# Edits to an antibody Fv at the Trp74–Gln80 face of a TlpA family protein

## The surface covered by the binder

The target was a TlpA family protein disulfide reductase from a Vulcanimicrobiota bacterium, and the binder was an antibody Fv made of one heavy and one light variable domain. The structures and binding effects reported here, though plausible, were all computed, and none was measured.

Target sequence: MAKASSVLGVLCTALLAGCAHGSATQGASGTTQPQRAHAGSPAPGWTETSLPGPRLSSDSLRGKAVYLNFFATWCPPCNQEAPAIDALQREYGSRGLQVVGVDVLENAAKAQSFRDGHRLHYPVVVDTGVLRDAYDINGMPVHAFIDRGGILRKVVVGEMSPEAMRGNVEEILR

Starting design, heavy then light chain: VH: EVQLVESGGGLIQPGGSLRLSCVVSGFTIRNYFLSWIRQAPGKGLEWVSVIDIGGNTYYADSVKGRFTISRDSSQNTLYLQMNSLRAEDTAVYYCARDYGPQRAWGQGTLVTVSS VL: DIQMTQSPSPLSASVGDRVTITCQASQDVLPALNWYQQKPGKAPKLLIHDADDLAAGVPSRFSGSGSGTDFTFTISSLQPEDIATYYCQQIYSSSATFGGGTKVEIK

Folding the sequences together gives this model.
Amino acid sequence: MAKASSVLGVLCTALLAGCAHGSATQGASGTTQPQRAHAGSPAPGWTETSLPGPRLSSDSLRGKAVYLNFFATWCPPCNQEAPAIDALQREYGSRGLQVVGVDVLENAAKAQSFRDGHRLHYPVVVDTGVLRDAYDINGMPVHAFIDRGGILRKVVVGEMSPEAMRGNVEEILR
Amino acid sequence: EVQLVESGGGLIQPGGSLRLSCVVSGFTIRNYFLSWIRQAPGKGLEWVSVIDIGGNTYYADSVKGRFTISRDSSQNTLYLQMNSLRAEDTAVYYCARDYGPQRAWGQGTLVTVSS
Amino acid sequence: DIQMTQSPSPLSASVGDRVTITCQASQDVLPALNWYQQKPGKAPKLLIHDADDLAAGVPSRFSGSGSGTDFTFTISSLQPEDIATYYCQQIYSSSATFGGGTKVEIK
């Protein structure tokens, strides 16, 4: 008689604690991939430890244009850029811009040092790897520009001129 | 695994030119800051040049105008073109990856500038 | 360029001693400072990154502290294999300058 047991693992459903496309074994296997950043798509959601604290969530930023700046204290162009990025927060904040610094794989004390040393007027979040993985951060700085509808419009890898930063901020504010 | 391998060192007369190569593996070269660092015999470490992930280049004053750092991402290779060499350029030249919690160095290549 | 002043140089100590090396930057470099060990004929080895983070595989007797302009590197109990020259390097700026080095010797 047929060994037709395989035919019906087609639907991944929640009933077996996991789900797969086109029906796979529902047994113990339910792999969840982190939401990935893609230009033109909704930006990944996040909640992280923040300075000022204790926490900041992407949900709390709904309706704002968001500029994520991925940095570390040991990143020379990150240190070079910080004043220009802060100037954008100060100029465009009342028009709905929120800059968020993302300290990649550093502790809160180092994130605070960066914020204090550059006298930043925007929050810094302490990323333990969630945002790094979502944006596939392999080098720094990285700049992500998210419009008021939460759509990631552009990701720029490497040092940016103040003029280029401004142009991207103006795009996501429209 | 991350590896950096320098080559192209040798004996050259003052005023001559050499090109050093650093072939990397285990990472994508353009995603990191890459440096040349040198050490004269019996002396300390001296930063020479760096190329950042955006391709901007920076040089120590002692080599500015004579040395050129560059990279070829398709070959995963960093270069240092050294022109108008002087006796004081005699050193072991290291390439290094500068970012992240795991900084990596090559084993170095010796450049000797002597008449 | 940011000047890095390292002291003492040289340093003599006995096995088991606590060894302290300092590094002073001419301007605020945040915690953007690395410590390296170099043995004769070898490439430098990263021991401490970001002022106080121990690199993978580095023994816990090594430590670093500091932020801003004043940094300290400590060997809590000197071992014979720790005979080397130690360097600090600021990585705050693209011109990532080194300290002059501290040669550690056994007395």

Residues were numbered sequentially along each chain shown, so antibody numbers may differ from standard schemes.

The covered surface centred on the target's Trp74-Cys75-Pro76-Pro77-Cys78 segment, the kind of paired-cysteine motif typical of thioredoxin-like proteins. Trp74 and the two prolines offered a largely apolar patch. On one side lay helical residues from Lys110 to His118, with the acidic Glu106 nearby. On the other were the loop from Asn138 to Pro141 and the stretch from Val156 to Glu159, which ended in an acidic residue. In the starting model the heavy chain mostly faced the prolines and these last two segments, while the light chain faced Trp74, Asn79 and the Lys110 helix.

Each mutant below was compared with the working design, meaning the best design at that point.

## Light Ile91Ala

The first edit shortened Ile91, in the third light-chain loop, to alanine. Predicted affinity fell sharply, and the working design was kept. Ile91 had rested against the target's Trp74. The mutant's complex was not modelled reliably enough for Ala91's contacts to be read. The loss probably reflected the smaller apolar side chain, which had less to offer a large aromatic residue.

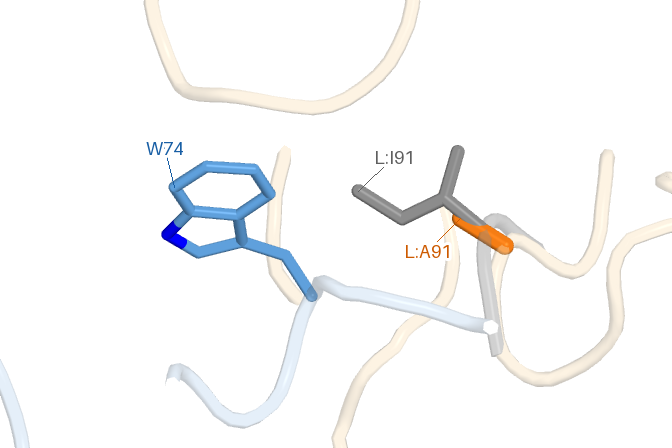
Light Ile91Ala beside the target's Trp74, with the old side chain in gray, the new one in orange and the target residue in blue. These views use one predicted model apiece and draw its polar contacts as dashes; the text goes by what most predictions agree on, which may be fewer bonds.

## Light Asp50His

Here Asp50, in the second light-chain loop, became histidine. The mutant scored about level with the working design, which stayed in place. Asp50 had touched Trp74 and Lys110, bonded to Lys110 through its own backbone, and sat near the like-charged Glu106. His50 instead hydrogen-bonded to Thr73 and touched Thr73 and Lys110. Several neighbouring contacts shifted too: heavy Phe33 reached Trp74 and Cys75, while light Leu30 left Phe114. Gains and losses may simply have offset each other.

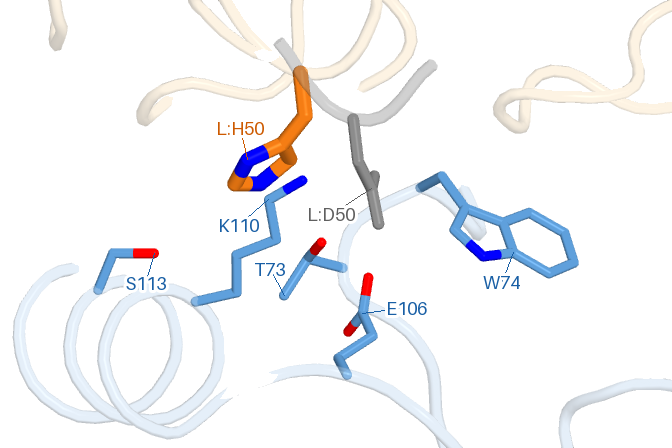
Light Asp50His, shown with the target's Thr73, Trp74, Glu106, Lys110 and Ser113.

## Heavy Phe33Tyr

This edit replaced Phe33, in the first heavy-chain loop, with tyrosine. The mutant was superior by the score and became the new working design. Both side chains lay against the target's Pro76 and Pro77, and no other contact was seen to change, so the contacts alone did not account for the gain. The only chemical difference was the added hydroxyl, which kept the aromatic ring and made it more polar; that presumably helped.

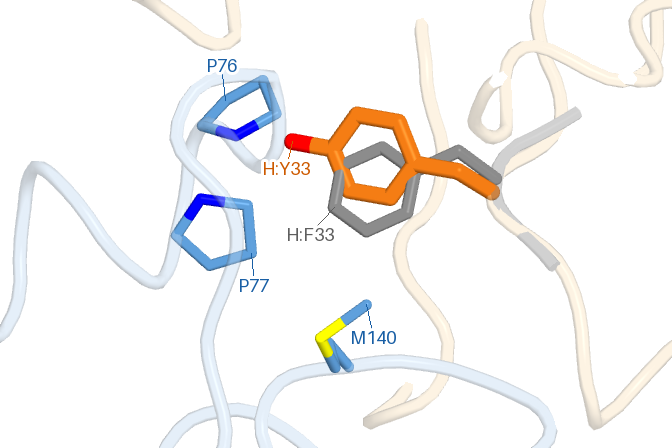
Heavy Phe33Tyr, shown with the target's Pro76, Pro77 and Met140.

## Light Pro31Val

Pro31, in the first light-chain loop, was changed to valine. The edit was predicted to destabilize the complex severely, and it was not carried forward. Pro31 had touched Thr73 and Lys110 on the target, whereas Val31 could not be placed with confidence. Valine is also apolar, so loss of greasy character is a poor explanation. Proline's rigid ring may have helped to hold the loop in shape, though the contacts could not confirm this.

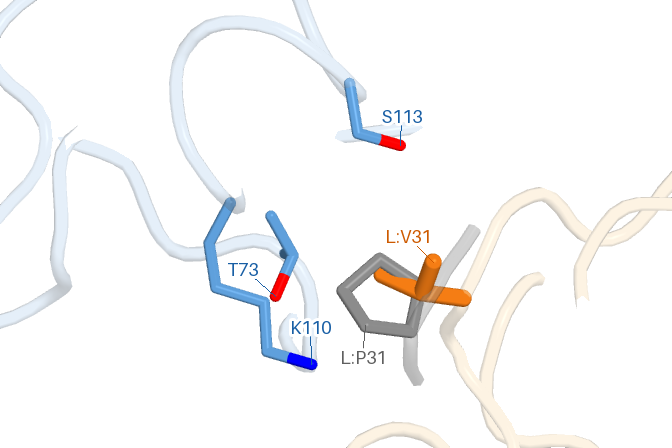
Light Pro31Val, shown with the target's Thr73, Lys110 and Ser113.

## Heavy Gly54Arg

The edit put arginine in place of Gly54, in the second heavy-chain loop. Predicted affinity was essentially unchanged, so the working design, with Tyr33, still stood. Gly54 had made only slight contact with Gly158, while Arg54 lay along Gly158 and Glu159. Against that, heavy Ile53 no longer touched Val157, and heavy Tyr58 lost its hydrogen bond to Glu159. The positive side chain suited acidic Glu159, but the losses nearby may have cancelled the benefit.

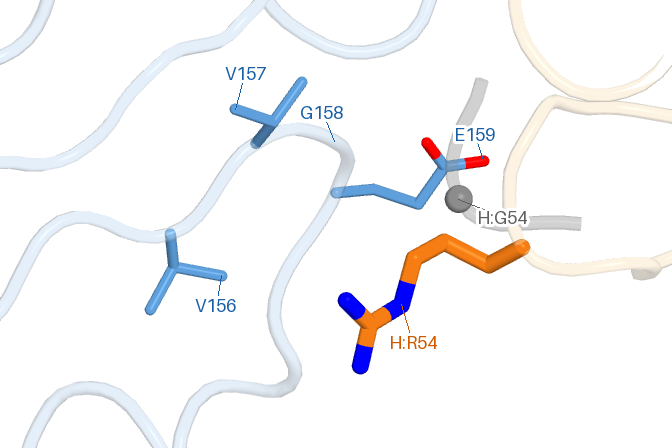
Heavy Gly54Arg, shown with the target's Val156, Val157, Gly158 and Glu159.

## Light Ser93Arg

Ser93, in the third light-chain loop, was exchanged for arginine. The modelled interaction became weaker, and the edit was dropped. Ser93 had only grazed Pro76. Arg93 lay against Gln80, and the neighbouring light Ser94 gained a hydrogen bond to the same residue. These apparent gains did not explain the poorer result. A cost of fitting a long, charged side chain here is possible, but the contacts did not show one.

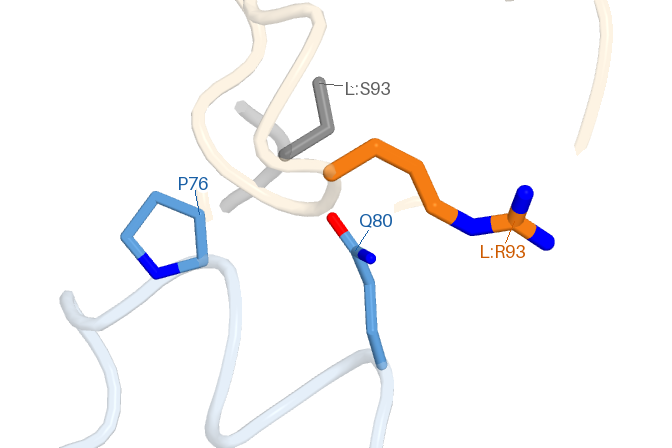
Light Ser93Arg, shown with the target's Pro76 and Gln80.

## Light Tyr92Glu

Tyr92, also in the third light-chain loop, became glutamate. The mutant scored far below the working design, which was retained. Tyr92 had covered Asn79 and His118 and formed a hydrogen bond to Asn79 through its backbone. No dependable placement was obtained for Glu92. The likeliest reason is loss of the broad aromatic ring, for which a smaller, charged side chain was no substitute.

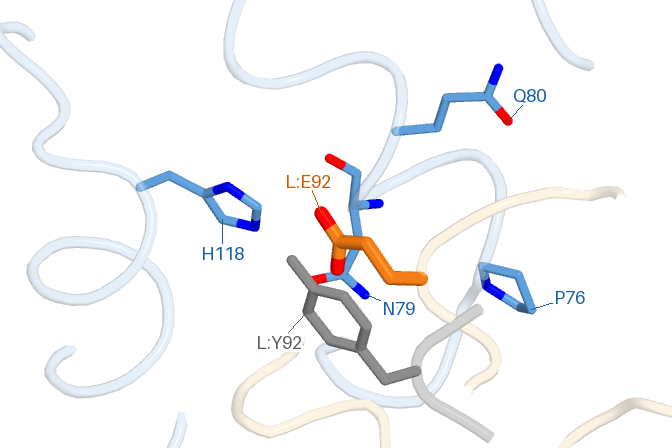
Light Tyr92Glu, shown with the target's Pro76, Asn79, Gln80 and His118.

## Light Tyr92Leu

The same tyrosine was next replaced by leucine. Predicted affinity again dropped heavily, leaving the working design as it was. The original contacts were those just described, with Asn79 and His118, and the leucine mutant likewise lacked a trustworthy modelled complex. Leucine is apolar but has neither ring nor hydroxyl, which suggests that greasiness alone did not meet the need at this position.

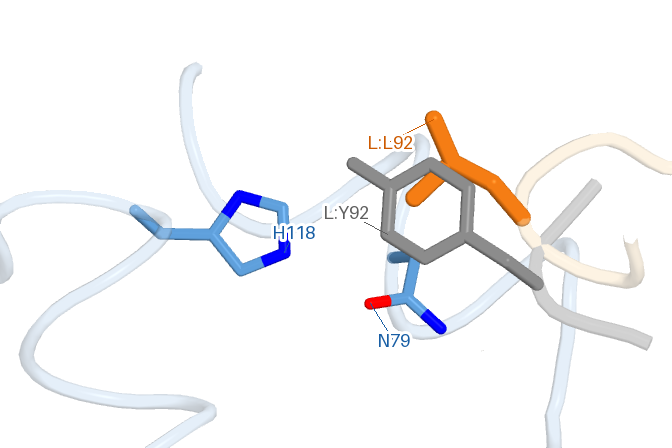
Light Tyr92Leu, shown with the target's Asn79 and His118.

## Heavy Asp52Tyr

This edit turned Asp52, in the second heavy-chain loop, into tyrosine. It was predicted to stabilize the complex by a large margin, and the mutant became the working design, now with Tyr33 and Tyr52. Asp52 had sat close to the target's Glu159, which carries the same negative charge. Tyr52 lay instead against Pro76 and Pro77. Around it, heavy Tyr33 also reached Trp74 and Cys75, and the backbone of heavy Gly54 bonded to Glu159, although heavy Tyr58 lost its own bond there. Exchanging a repelling charge for an aromatic ring beside prolines plausibly drove the gain.

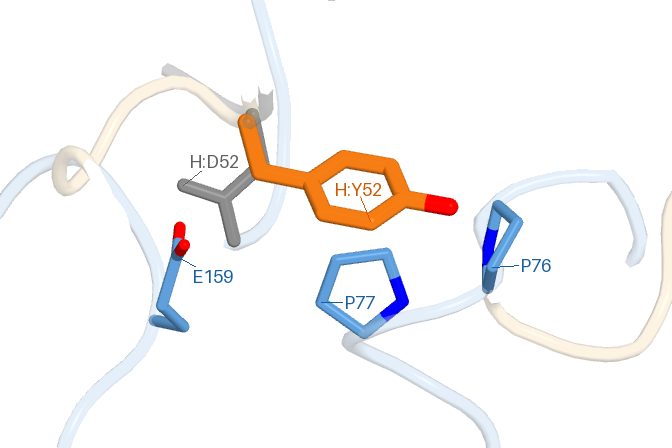
Heavy Asp52Tyr, shown with the target's Pro76, Pro77 and Glu159.

## Heavy Tyr33Asn

Tyr33, introduced earlier, was changed to asparagine. The mutant was far inferior by the score, and Tyr33 remained. In the working design that tyrosine touched Trp74, Cys75, Pro76, Pro77 and Met140, and its side chain hydrogen-bonded to the backbone of Met140. Asn33 made only marginal contact with Met140. Heavy Tyr58 regained its bond to Glu159, but the Gly54 backbone bond disappeared. A small polar side chain probably could not replace the ring over this apolar patch.

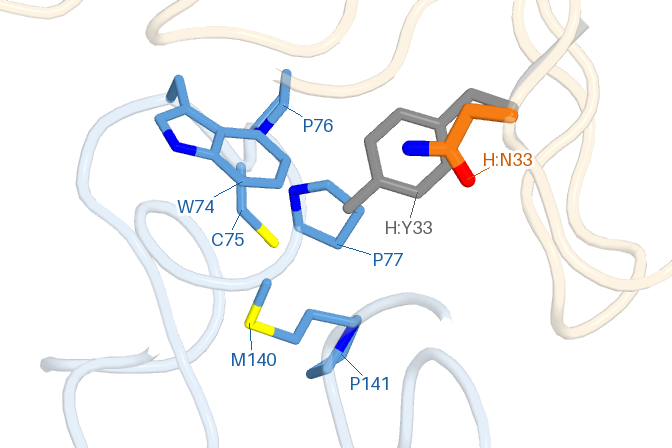
Heavy Tyr33Asn, shown with the target's Trp74, Cys75, Pro76, Pro77, Met140 and Pro141.

## Heavy Tyr99His

In the third heavy-chain loop, Tyr99 became histidine. The predicted effect was negligible, and the working design was left unaltered. Tyr99 had touched Trp74 and Asn138; His99 kept the first contact and lost the second. Histidine is smaller but still aromatic, which may be why it served about as well against Trp74.

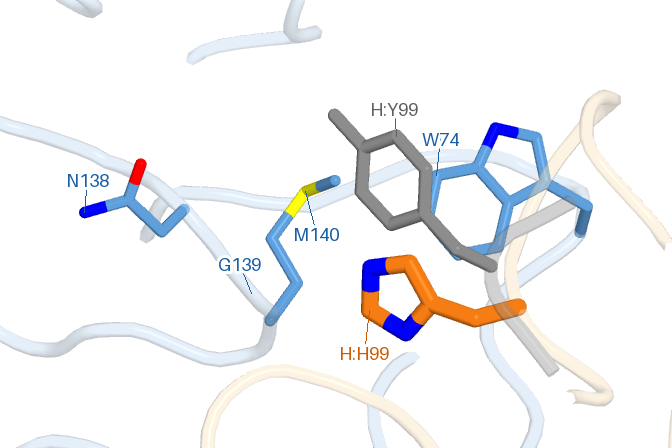
Heavy Tyr99His, shown with the target's Trp74, Asn138, Gly139 and Met140.

## Light Ala32His

Ala32, in the first light-chain loop, was enlarged to histidine. The modelled interaction grew much weaker, and alanine was kept. Ala32 had only skimmed Thr73 and Trp74. His32 lay against Thr73 and hydrogen-bonded to its backbone, yet light Leu30 lost Phe114 and light Pro31 lost both Thr73 and Lys110. The bulkier side chain seems to have gained its contact at the expense of its neighbours.

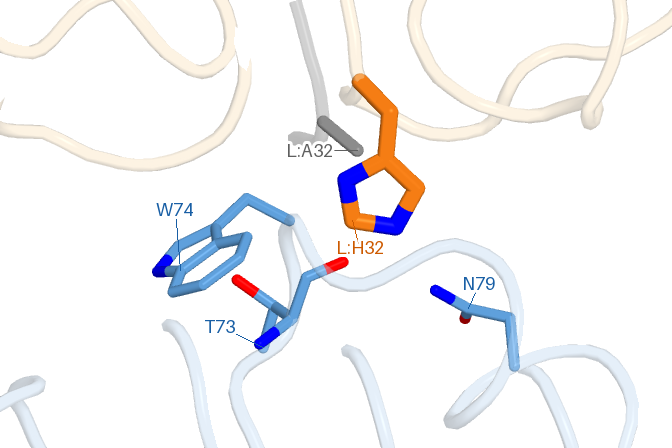
Light Ala32His, shown with the target's Thr73, Trp74 and Asn79.

## Light Tyr92His

Attention returned to light Tyr92, this time with histidine. Predicted affinity fell, though less drastically than with glutamate or leucine, and tyrosine stayed. His92 touched Asn79 and hydrogen-bonded to it through its side chain, but no longer reached His118. The smaller ring presumably covered too little of the surface, even with a polar group available.

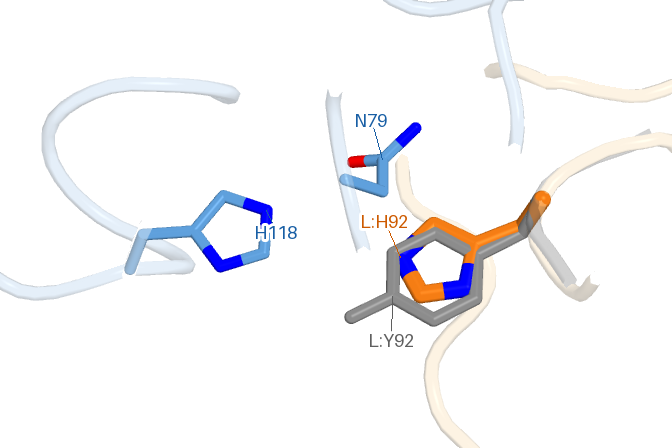
Light Tyr92His, shown with the target's Asn79 and His118.

## Light Tyr92Met

Methionine was then placed at the same position. This mutant also scored below the working design and was not adopted. Met92 still touched both Asn79 and His118, but the backbone bond to Asn79 was gone. Nearby, light Leu30 moved from Phe114 to Gly117 and His118, and light Pro31 lost Thr73 and Lys110. A long, flexible apolar chain could apparently reach the same residues without matching what tyrosine provided.

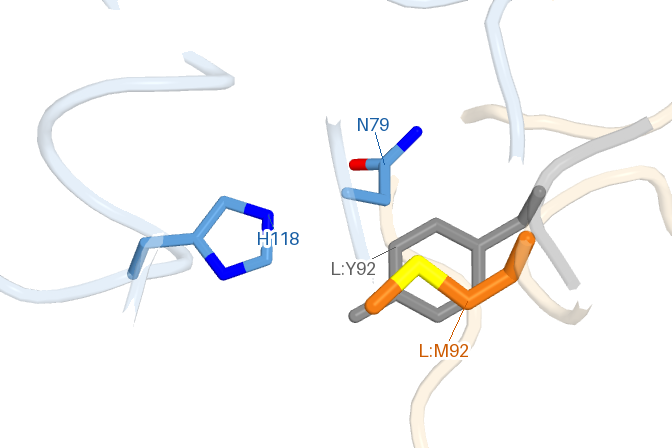
Light Tyr92Met, shown with the target's Asn79 and His118.

## Heavy Gly54Arg with Tyr33 and Tyr52

The earlier arginine edit was repeated, now in a working design that carried Tyr52 as well as Tyr33. The mutant scored above its parent and became the working design. Gly54 had offered only its backbone bond to Glu159. Arg54 kept that bond, added one from its side chain to the backbone of Glu159, and lay along Val156, Val157, Gly158 and Glu159. The backbone of heavy Ile53 also bonded to Glu159. A long, positive side chain near an acidic residue is a reasonable explanation, and the altered surroundings may be why the result differed from the first attempt.

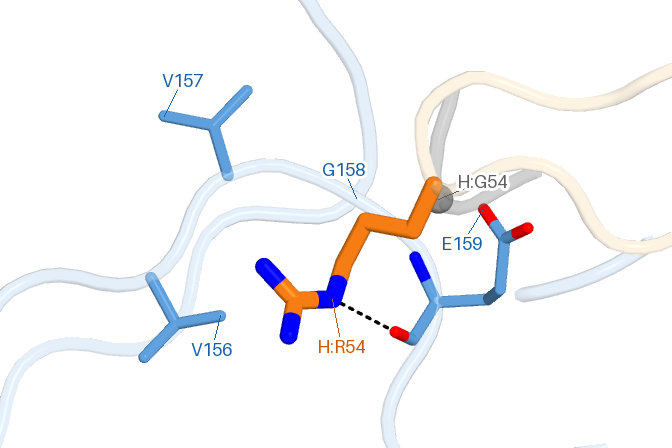
Heavy Gly54Arg in the design carrying Tyr33 and Tyr52, shown with the target's Val156, Val157, Gly158 and Glu159.

## Light Tyr92Leu with Arg54

Leucine was also tried again at light position 92, with Arg54 now present. The edit was once more predicted to weaken binding greatly, and it was rejected. Tyr92 had touched Asn79 and His118, whereas Leu92 kept only Asn79. Elsewhere, heavy Tyr52 shifted from Pro76 towards Glu159, and light Asp50 lost its bond to Thr73 and its packing against Lys110. Leucine's smaller, non-aromatic side chain again appeared unable to fill tyrosine's place.

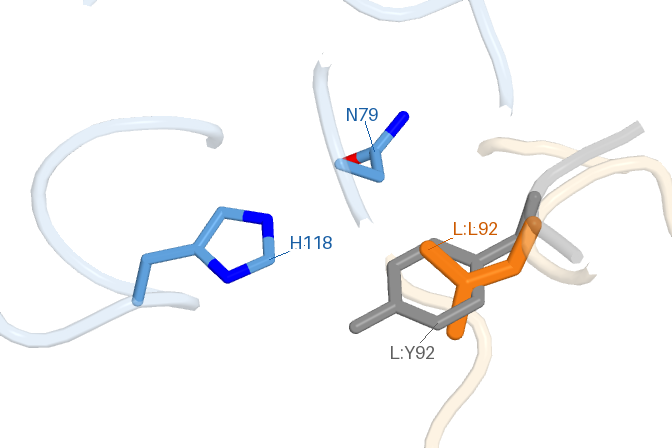
Light Tyr92Leu in the design carrying Arg54, shown with the target's Asn79 and His118.

## The final design

The best design overall carried three heavy-chain edits, Phe33Tyr, Asp52Tyr and Gly54Arg, with the light chain unchanged. Its predicted affinity was far above that of the starting design, and its interface was modelled with confidence.

Final design, heavy then light chain: VH: EVQLVESGGGLIQPGGSLRLSCVVSGFTIRNYYLSWIRQAPGKGLEWVSVIYIRGNTYYADSVKGRFTISRDSSQNTLYLQMNSLRAEDTAVYYCARDYGPQRAWGQGTLVTVSS VL: DIQMTQSPSPLSASVGDRVTITCQASQDVLPALNWYQQKPGKAPKLLIHDADDLAAGVPSRFSGSGSGTDFTFTISSLQPEDIATYYCQQIYSSSATFGGGTKVEIK

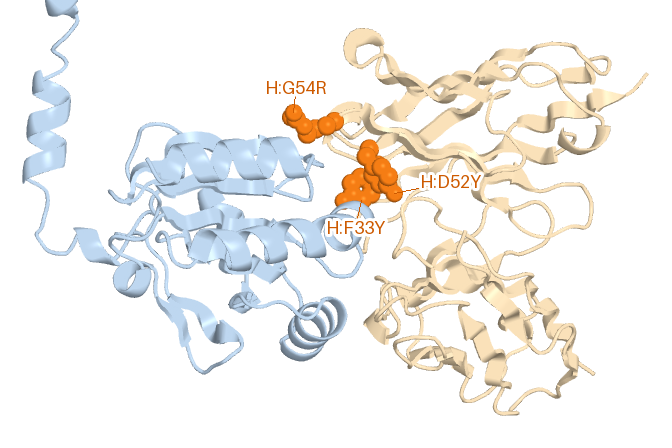
The whole final complex, with the target in pale blue, the binder in pale orange and the side chains that differ from the start as orange spheres.

## What this surface wants from a binder

The predictions favored aromatic side chains over the target's Trp74 and its two prolines. At heavy position 33, tyrosine was preferred to phenylalanine, and asparagine was strongly disfavored. At heavy position 52, tyrosine was much preferred to aspartate, which placed a negative charge near Glu159. Heavy position 99 appeared more tolerant, since histidine did about as well as tyrosine.

Near Glu159, the predictions favored a long, positive side chain at heavy position 54, but only conditionally: arginine brought no clear change beside Asp52 and a gain once Tyr52 was in place.

On the light chain, tyrosine at position 92 was the firmest preference. Glutamate, leucine, histidine and methionine were all predicted to be worse, so neither apolar character nor a polar ring was enough by itself. Position 91 needed more apolar bulk than alanine supplies. Proline was favored over valine at position 31, a small residue over histidine at position 32, and serine over arginine at position 93, although the contacts left that last preference unexplained.

Around Lys110, light Asp52 and Asp53 formed salt bridges in the final model. Negative charge suits that lysine, but neither residue was varied, so their importance remained untested. Light Asp50 could become histidine with little predicted effect in the starting design. Overall, the predictions advised against adding negative charge beside Glu159, trimming the side chains that cover Trp74 and the prolines, or crowding the first light-chain loop.